# Minibinder design against a Rhodospirillales hemerythrin-like domain-containing protein

Target sequence: MNILWLPSFETGIADIDDDHRELVESVQEIEKNLAAGDIKKCSDLFHQFIEQAAHHFEKEEAFLDSIDFPRLQFHSAVHMRLLEMGKEALKIIETNLDQEAAKKCLEEMIYFLLEDVIKADAEFKSYAQKKGIF

Starting minibinder: DEEEDEEEEEEFLAFLQEMIERLSAYIKKYKKELKELKKAAKKGENPEKAKAIARLLARIINRAKELLDDLEEMFEDFEKELEEAQ

The two are predicted to dock like this:
């Protein structure tokens, strides 16, 4: 797993883009600790990642509301379910005696959550650009 | 502007389709992990813990399926609305 920041993921909104960079950096730190075999540290970092994502979702939804984005309810529903899935995956990681299974679950959940956050933001970026919203 | 509206609608459909495909792949992967966990539980040194973890993983799978159903319904509804607008 080698997540890389791509400039094409930038929205042009500094506060949201800063959140995206922090989320990517958090995944990179988790990847480092997975490689080191420190699953407990990875679990702690994943808990923090979920909290960061929740805070980011709140900011993003406020911005989408301010521009009357037509699919705000859709994004809010997806965000809520992603957070629920992340919290349940954390419970599996915290209670799993099989370190390799916990590692696989963590890697896939991180990738799934981060990619959905970044790709969802690309969708509203395209909308904002086409409607002349900056 | 009708051309900009059509592009936005096509982009939203493409976004929904991508989410559906990723979620479907995620569900398939976790179903495989659940099968492996159930096998380990039958052979296992800690069968009650393996069963508890299996229940949590099954809950993740069920929530993912609920989201997938929601996304597929939205895709069908939006696609139908576009056809009716023609």
């Amino acid at each position: 797993m080698n997540i890389l920041w791509l400039p094409s993921f930038e929205t042009g909104i500094a506060d949201i883009d800063d959140d995206h960079r922090e989320l990517v950096e958090s995944v990179q730190e988790i990847e480092k600790n997975l490689a080191a075999g420190d699953i407990k540290k990875c679990s702690d970092l994943f808990h923090q990642f979920i909290e960061q994502a929740a805070h980011h979702f709140e900011k993003e939804e406020a911005f989408l509301d301010s521009i009357d984005f037509p699919r705000l309810q859709f994004h809010s529903a997806v965000h809520m379910r992603l957070l629920e899935m992340g919290k349940e995956a954390l419970k599996i990681i915290e209670t799993n005696l099989d370190q390799e299974a916990a590692k696989k679950c963590l890697e896939e959940m991180i990738y799934f959550l981060l990619e959905d956050v970044i790709k969802a933001d690309a969708e509203f970026k395209s909308y904002a650009q086409k409607k002349g919203i900056f | 502007d009708e051309e900009e509206d059509e592009e936005e609608e096509e982009e939203f459909l493409a976004f929904l389709q991508e989410m559906i495909e990723r979620l479907s792949a995620y569900i398939k992967k976790y179903k495989k992990e659940l099968k492996e966990l159930k096998k380990a539980a039958k052979k296992g040194e800690n069968p009650e813990k393996a069963k508890a973890i299996a229940r949590l993983l099954a809950r993740i799978i069920n929530r993912a399926k609920e989201l997938l159903d929601d996304l597929e319904e939205m895709f069908e509804d939006f696609e139908k609305e576009l056809e009716e607008a023609q």

Binding was never measured, and every structure and effect described here is a computational prediction.

## 1. Y26E, R59Y

Together, Y26E and R59Y are predicted to be harmless, with no gain over the starting design, which is kept. On helix 1, Y26 rests against the target's F112, whereas the glutamate lies near the like-charged target residue E107. On helix 2, R59 gives up a salt bridge to the target's E88 for tyrosine packing against M85 and E88. The binder also changes pose, so the swaps are hard to assess locally.

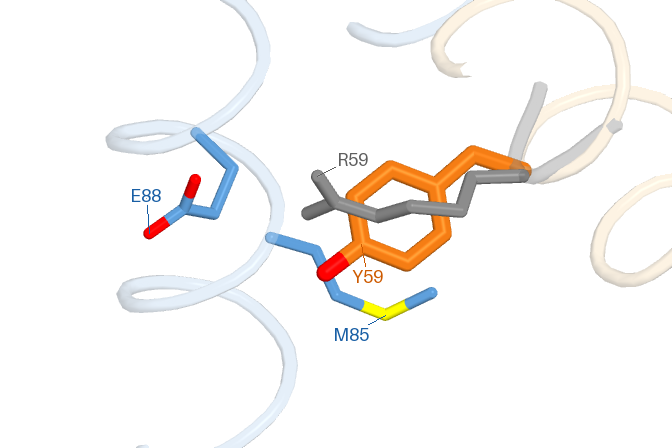
R59Y near target M85 and E88, with the old binder laid onto the new pose, the old side chain gray, the new one orange and target residues blue. Only one of the repeated predictions is pictured each time, with dashes for its possible hydrogen bonds; the text follows the consensus of the predictions, so the two can differ.

## 2. K49N, I53H, L67W

The helix 2 swaps K49N, I53H and L67W give a poorer predicted binder. Originally K49 grazes the target's N96 and L97, I53 contacts N96, and L67 lies against R81. The variant has no reliable pose, so its contacts are unknown. Crowding by the large tryptophan is one possible cause.

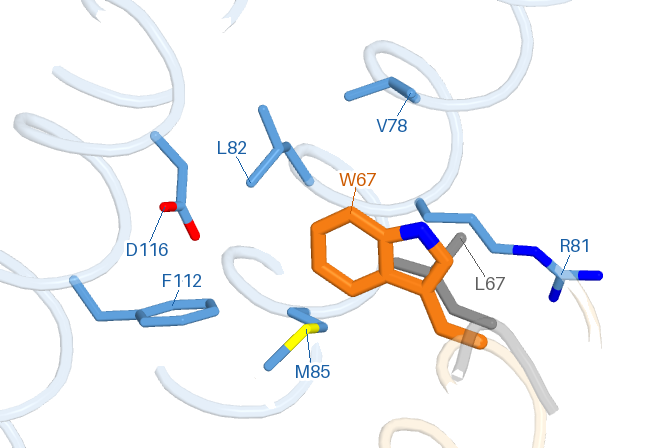
L67W among target residues including V78, R81 and M85.

## 3. F15M, K29Q, L56F

With F15M, K29Q and L56F, the modelled interaction gets weaker, and the binder's placement is uncertain. The helix 1 swaps remove a ring that covers the target's F74, A120 and E123, and a charge that pairs with its E108. The helix 2 swap enlarges a side chain touching target K91 and I92. The loss cannot be assigned to any one of them.

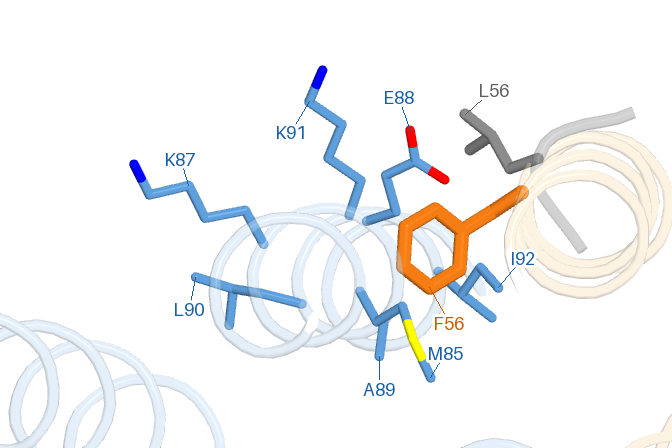
L56F near target E88, K91 and I92, with the variant laid onto the earlier design's pose.

## 4. E4D, R22A

Combining E4D and R22A on helix 1 is predicted to destabilize the complex, and no dependable pose emerges. E4 only brushes the target's K130, but R22 forms salt bridges with its acidic pair E115 and D116. Alanine has neither the reach nor the charge to do so, making R22A the likelier cause.

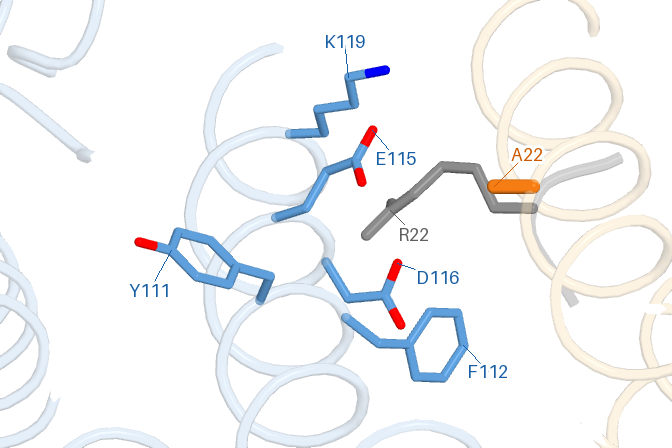
R22A beside target F112, E115, D116 and K119.

## 5. L23D, R59Y

The variant carrying L23D and R59Y underperforms in silico and cannot be placed with confidence. L23, on helix 1, packs against the target's F112, where a charged aspartate would be a poor partner for the ring. R59Y again removes the salt bridge to target E88, but it was tolerated in variant 1, so suspicion falls mainly on L23D.

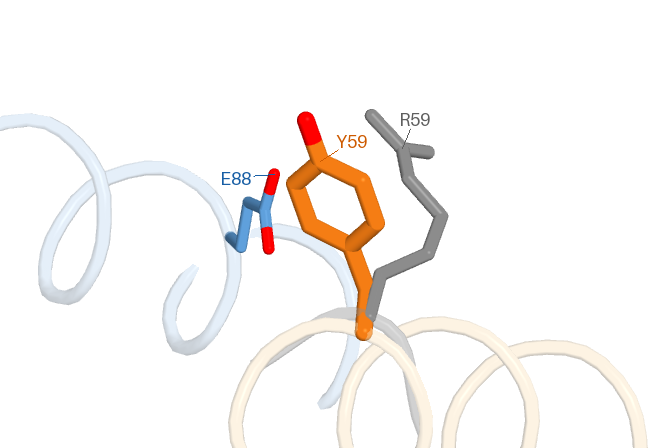
R59Y next to target E88, with the variant laid onto the earlier design's pose.

## 6. E8S, M19A, L56F

E8S, M19A and L56F are predicted to be harmful as a set. On helix 1, serine cannot keep E8's salt bridge to the target's R71, and alanine shortens a side chain that just reaches target V78. L56F again alters the contact with target K91 and I92. With no trustworthy pose, these effects cannot be separated, and the starting design remains the best design so far.

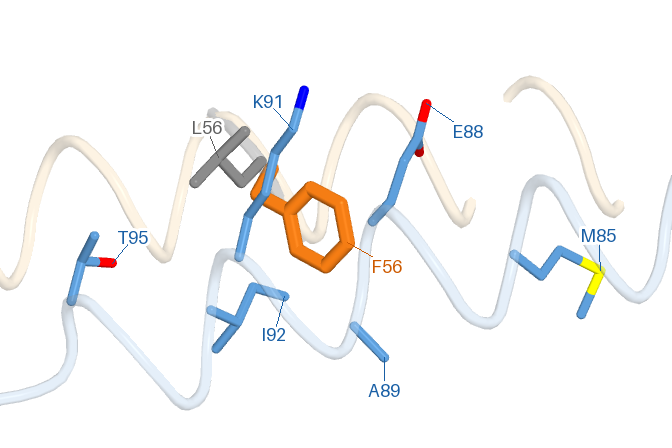
L56F near target E88, K91 and I92, with the variant laid onto the earlier design's pose.

## 7. K49A, L71Y

With K49A and L71Y on helix 2, the modelled interaction gets much stronger. L71 touches only the target's F74, while the tyrosine spans both F74 and V78. A49 drops the lysine's faint contacts with target N96 and L97, and the binder's I53 gains a contact with target A102. Fuller coverage of a hydrophobic patch plausibly explains the gain, although neither swap is tried alone. Both carry forward into the best design so far.

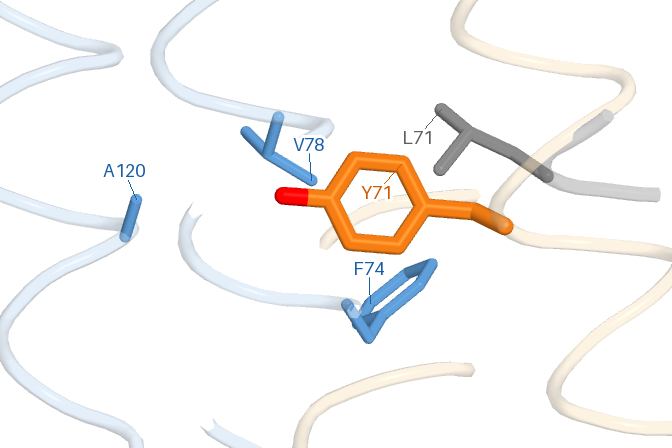
L71Y with target F74, V78 and A120.

## 8. E4D, F15Y

Adding E4D and F15Y to helix 1 yields a poorer predicted binder. Position 4 grazes the target's K130 as either acid. F15 packs against target A120 and E123, but the tyrosine keeps only A120. Its extra hydroxyl may fit this surface badly, though a contribution from E4D cannot be excluded.

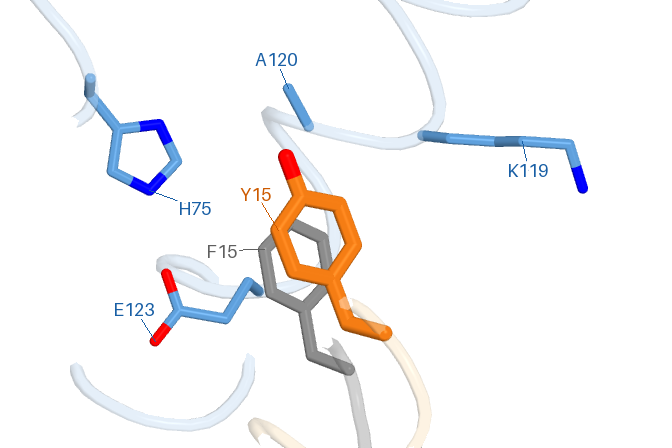
F15Y near target K119, A120 and E123.

## 9. F12A, I53L

F12A with I53L is predicted to destabilize the complex severely. On helix 1, F12 lies against the target's R71 and E123, and alanine makes no lasting contact. The binder's E8 also loses its salt bridge to R71, while its F78 moves against that arginine. On helix 2, position 53 shifts from target A102 to I92. The missing ring probably matters most, as it may hold this end of the interface together.

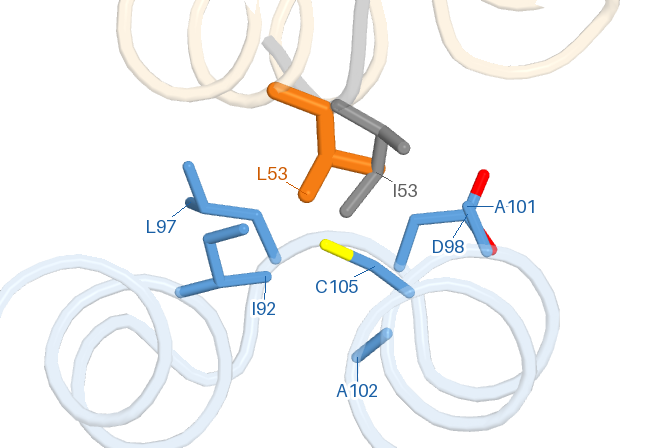
I53L among target residues including I92, A101 and A102.

## 10. A52G, R59M

The helix 2 pair A52G and R59M outperforms in silico and carries forward into the best design so far. R59 pairs with the target's E88 but also sits near its positive K91. Methionine sheds both charge interactions and packs against target M85, E88, A89 and I92, a largely nonpolar stretch that seems to suit a flexible, uncharged side chain. A52 has no lasting contact, whereas G52 lightly meets target I92, L97 and C105, perhaps allowing a closer approach. Either swap may contribute.

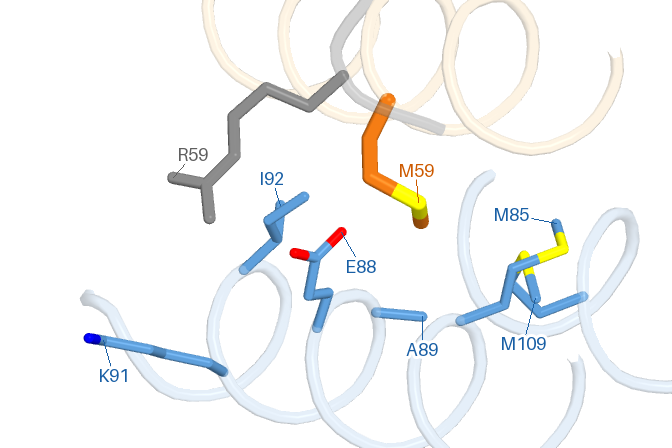
R59M against target residues including M85, E88, A89 and I92.

## 11. I53L, D70V

When I53L and D70V are made on helix 2, the modelled interaction gets weaker. I53 now touches the target's A101 and K104, and leucine keeps only A101. V70 exchanges the aspartate's salt bridge to target R81 for packing on target F74, and the binder's E66 loses its bridge to R81 as well. Since I53L also appears in variant 9, isoleucine may fit better here, but the evidence is indirect.

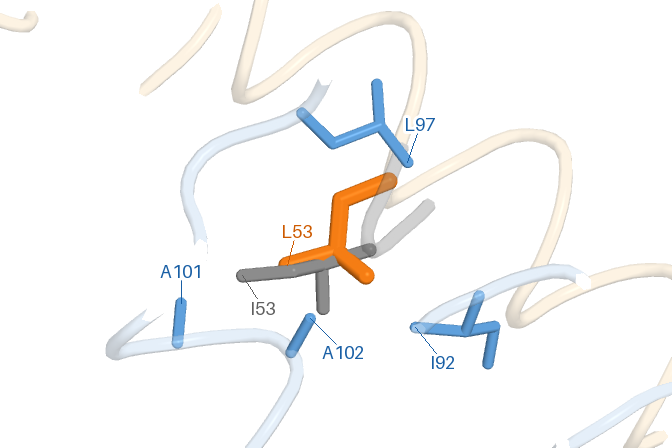
I53L near target I92, A101 and A102, with the old binder laid onto the new pose.

## 12. L56F, I60F, D70V

Three helix 2 swaps, L56F, I60F and D70V, are predicted to stabilize the complex, and all enter the best design so far. L56 contacts the target's A89, I92, C105 and M109, while F56 covers C105, E108 and M109. I60 reaches only target M109, and F60 adds M85 and F112. V70 again leaves target R81 for F74.

The larger rings likely fill the hydrophobic surface around M109 more completely. L56F and D70V both appeared in weaker variants earlier, so their value may depend on the accompanying residues.

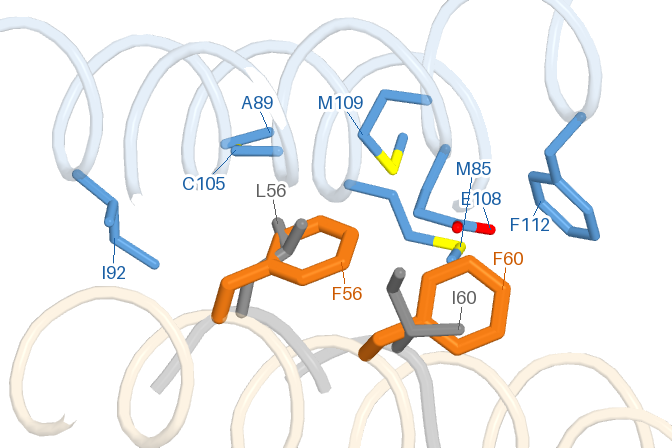
L56F and I60F against target residues including M85, C105, M109 and F112.

## 13. E8D, R63M

E8D and R63M leave the modelled interaction about as strong as before and are not kept. On helix 1, the shorter acid still pairs with the target's R71. On helix 2, methionine preserves R63's packing against target E84, M85 and E88 without its salt bridges to the two glutamates, suggesting that those bridges add little.

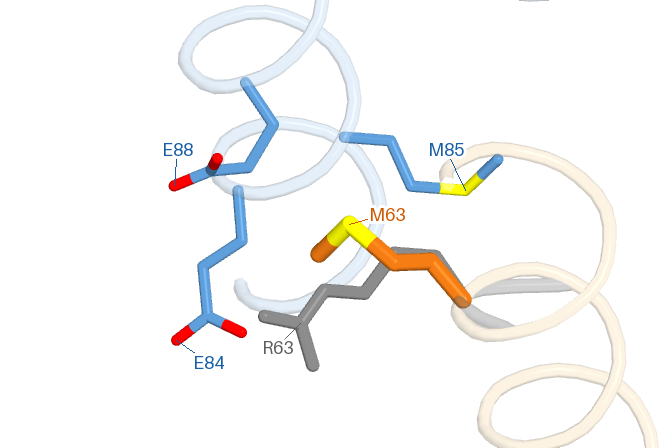
R63M with target E84, M85 and E88.

## 14. Y26K, K43A, R63M

Y26K, K43A and R63M are predicted to be harmless but bring no improvement, so they are dropped. Y26 packs on the target's F112, whereas lysine only skims target E108. Position 43, also on helix 1, makes no stable contact either way, and M63 behaves as in variant 13. The ring at 26 appears dispensable, possibly because the binder's F60 also covers F112.

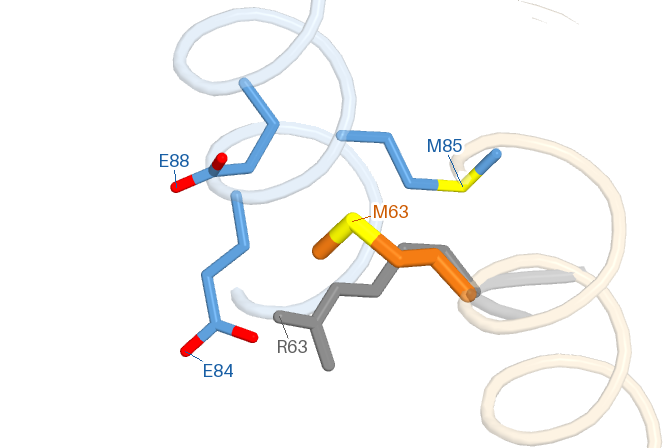
R63M beside target E84, M85 and E88.

## 15. E4D, M59Y

The variant with E4D and M59Y underperforms in silico. Position 4 keeps its slight contact with the target's K130. Tyrosine at 59 retains target E88 and I92 but loses A89, and the binder's R63 stops packing on E88. A rigid ring may follow this surface less well than methionine, although E4D, present in other weaker variants, could share the responsibility.

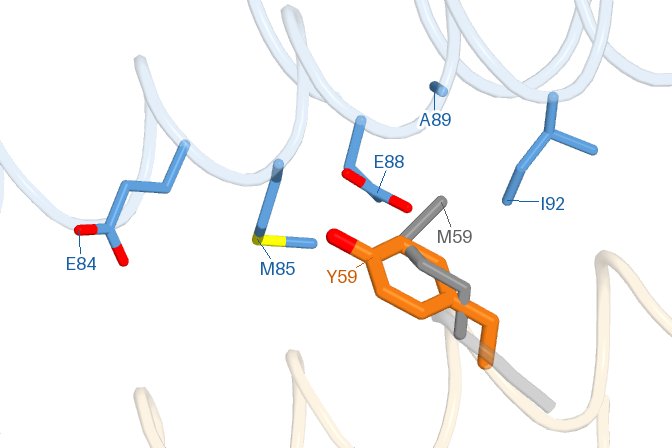
M59Y near target residues including E88, A89 and I92.

## 16. A64L, F78E

A64L and F78E on helix 2 give an equally good predicted binder and are not carried forward. A64 just reaches the target's M85, while leucine packs against its F112. F78 grazes target R71, and glutamate makes no persistent contact. The new packing may be offset elsewhere, since the binder's R22 leaves F112 and its R63 no longer packs on target E88.

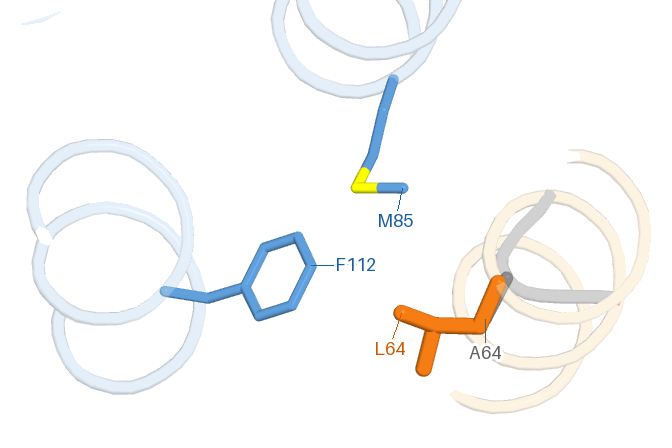
A64L with target M85 and F112.

## 17. E8D, R63M, E66K

The combination of E8D, R63M and E66K performs on a par with the best design so far in silico and does not replace it. D8 holds the salt bridge to the target's R71, and M63 packs on target E84 and M85. On helix 2, E66 sits near the like-charged E84, whereas lysine lies against target R81. Trading one like-charged neighbour for another may explain why the charge reversal brings no evident gain.

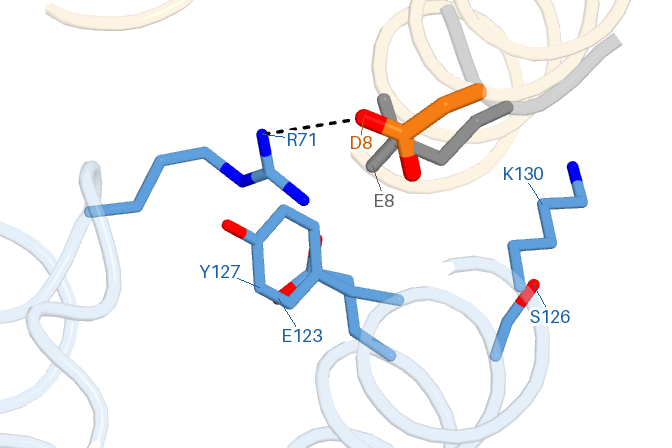
E8D near target R71, E123 and Y127.

## 18. E8D, F78E

E8D with F78E is predicted to be harmless, offering no advantage, and is not kept. D8 again pairs with the target's R71 and is no longer close to target E123, while E78 loses the phenylalanine's marginal contact with R71. Acid length at 8 and the ring at 78 both seem to matter little.

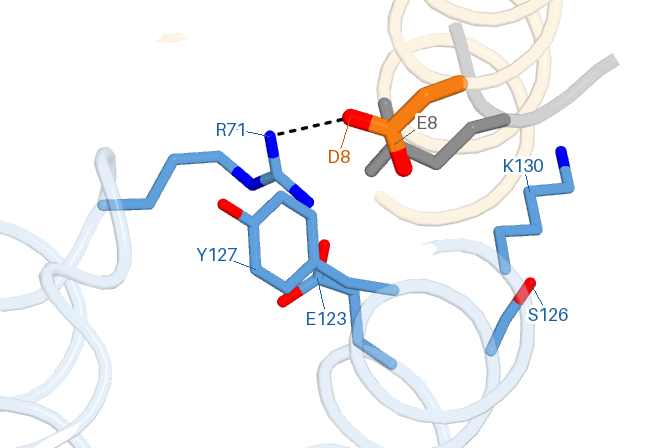
E8D with target residues including R71, E123 and K130.

## The final design and what the predictions favor

Variant 12 is the best overall. It carries K49A, A52G, L56F, R59M, I60F, D70V and L71Y, and is a far better predicted binder than the start, with a confidently modelled interface.

Final sequence: DEEEDEEEEEEFLAFLQEMIERLSAYIKKYKKELKELKKAAKKGENPEAAKGIARFLAMFINRAKELLDVYEEMFEDFEKELEEAQ

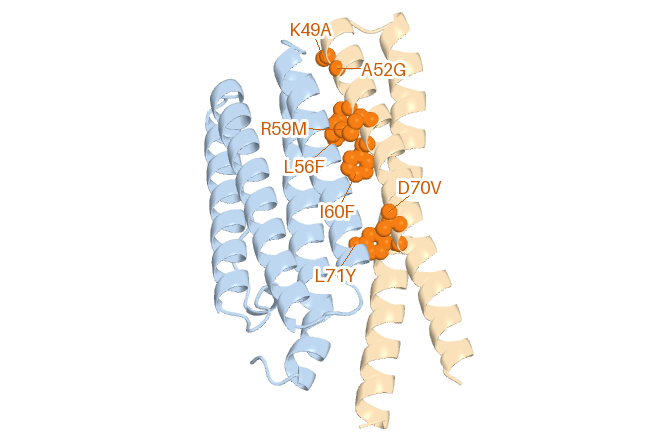
The whole final complex, with the target pale blue, the binder pale orange and side chains that differ from the start as orange spheres.

The predictions favor broad hydrophobic coverage from helix 2, although the swaps always come in groups and individual roles are inferred. The target's F74 and V78 suit an aromatic residue at binder position 71, with valine at 70 beside F74. The target surface formed by M85, A89, I92, C105, M109 and F112 suits phenylalanines at 56 and 60 and a flexible methionine at 59. Small residues at 49 and 52 and isoleucine at 53 accompany this packing.

On helix 1, the predictions favor keeping F12 against the target's R71, F74 and E123, F15 against its A120 and E123, and L23 against its F112. The charges most worth preserving appear to be an acid at binder position 8 for target R71 and arginine at 22 for target E115 and D116. Binder positions 26, 43, 63, 64, 66 and 78 tolerate the swaps tried. Changes to avoid include shrinking F12 or R22, putting an acid at 23, and replacing F15, I53 or M59, as each occurs only in poorer predicted binders.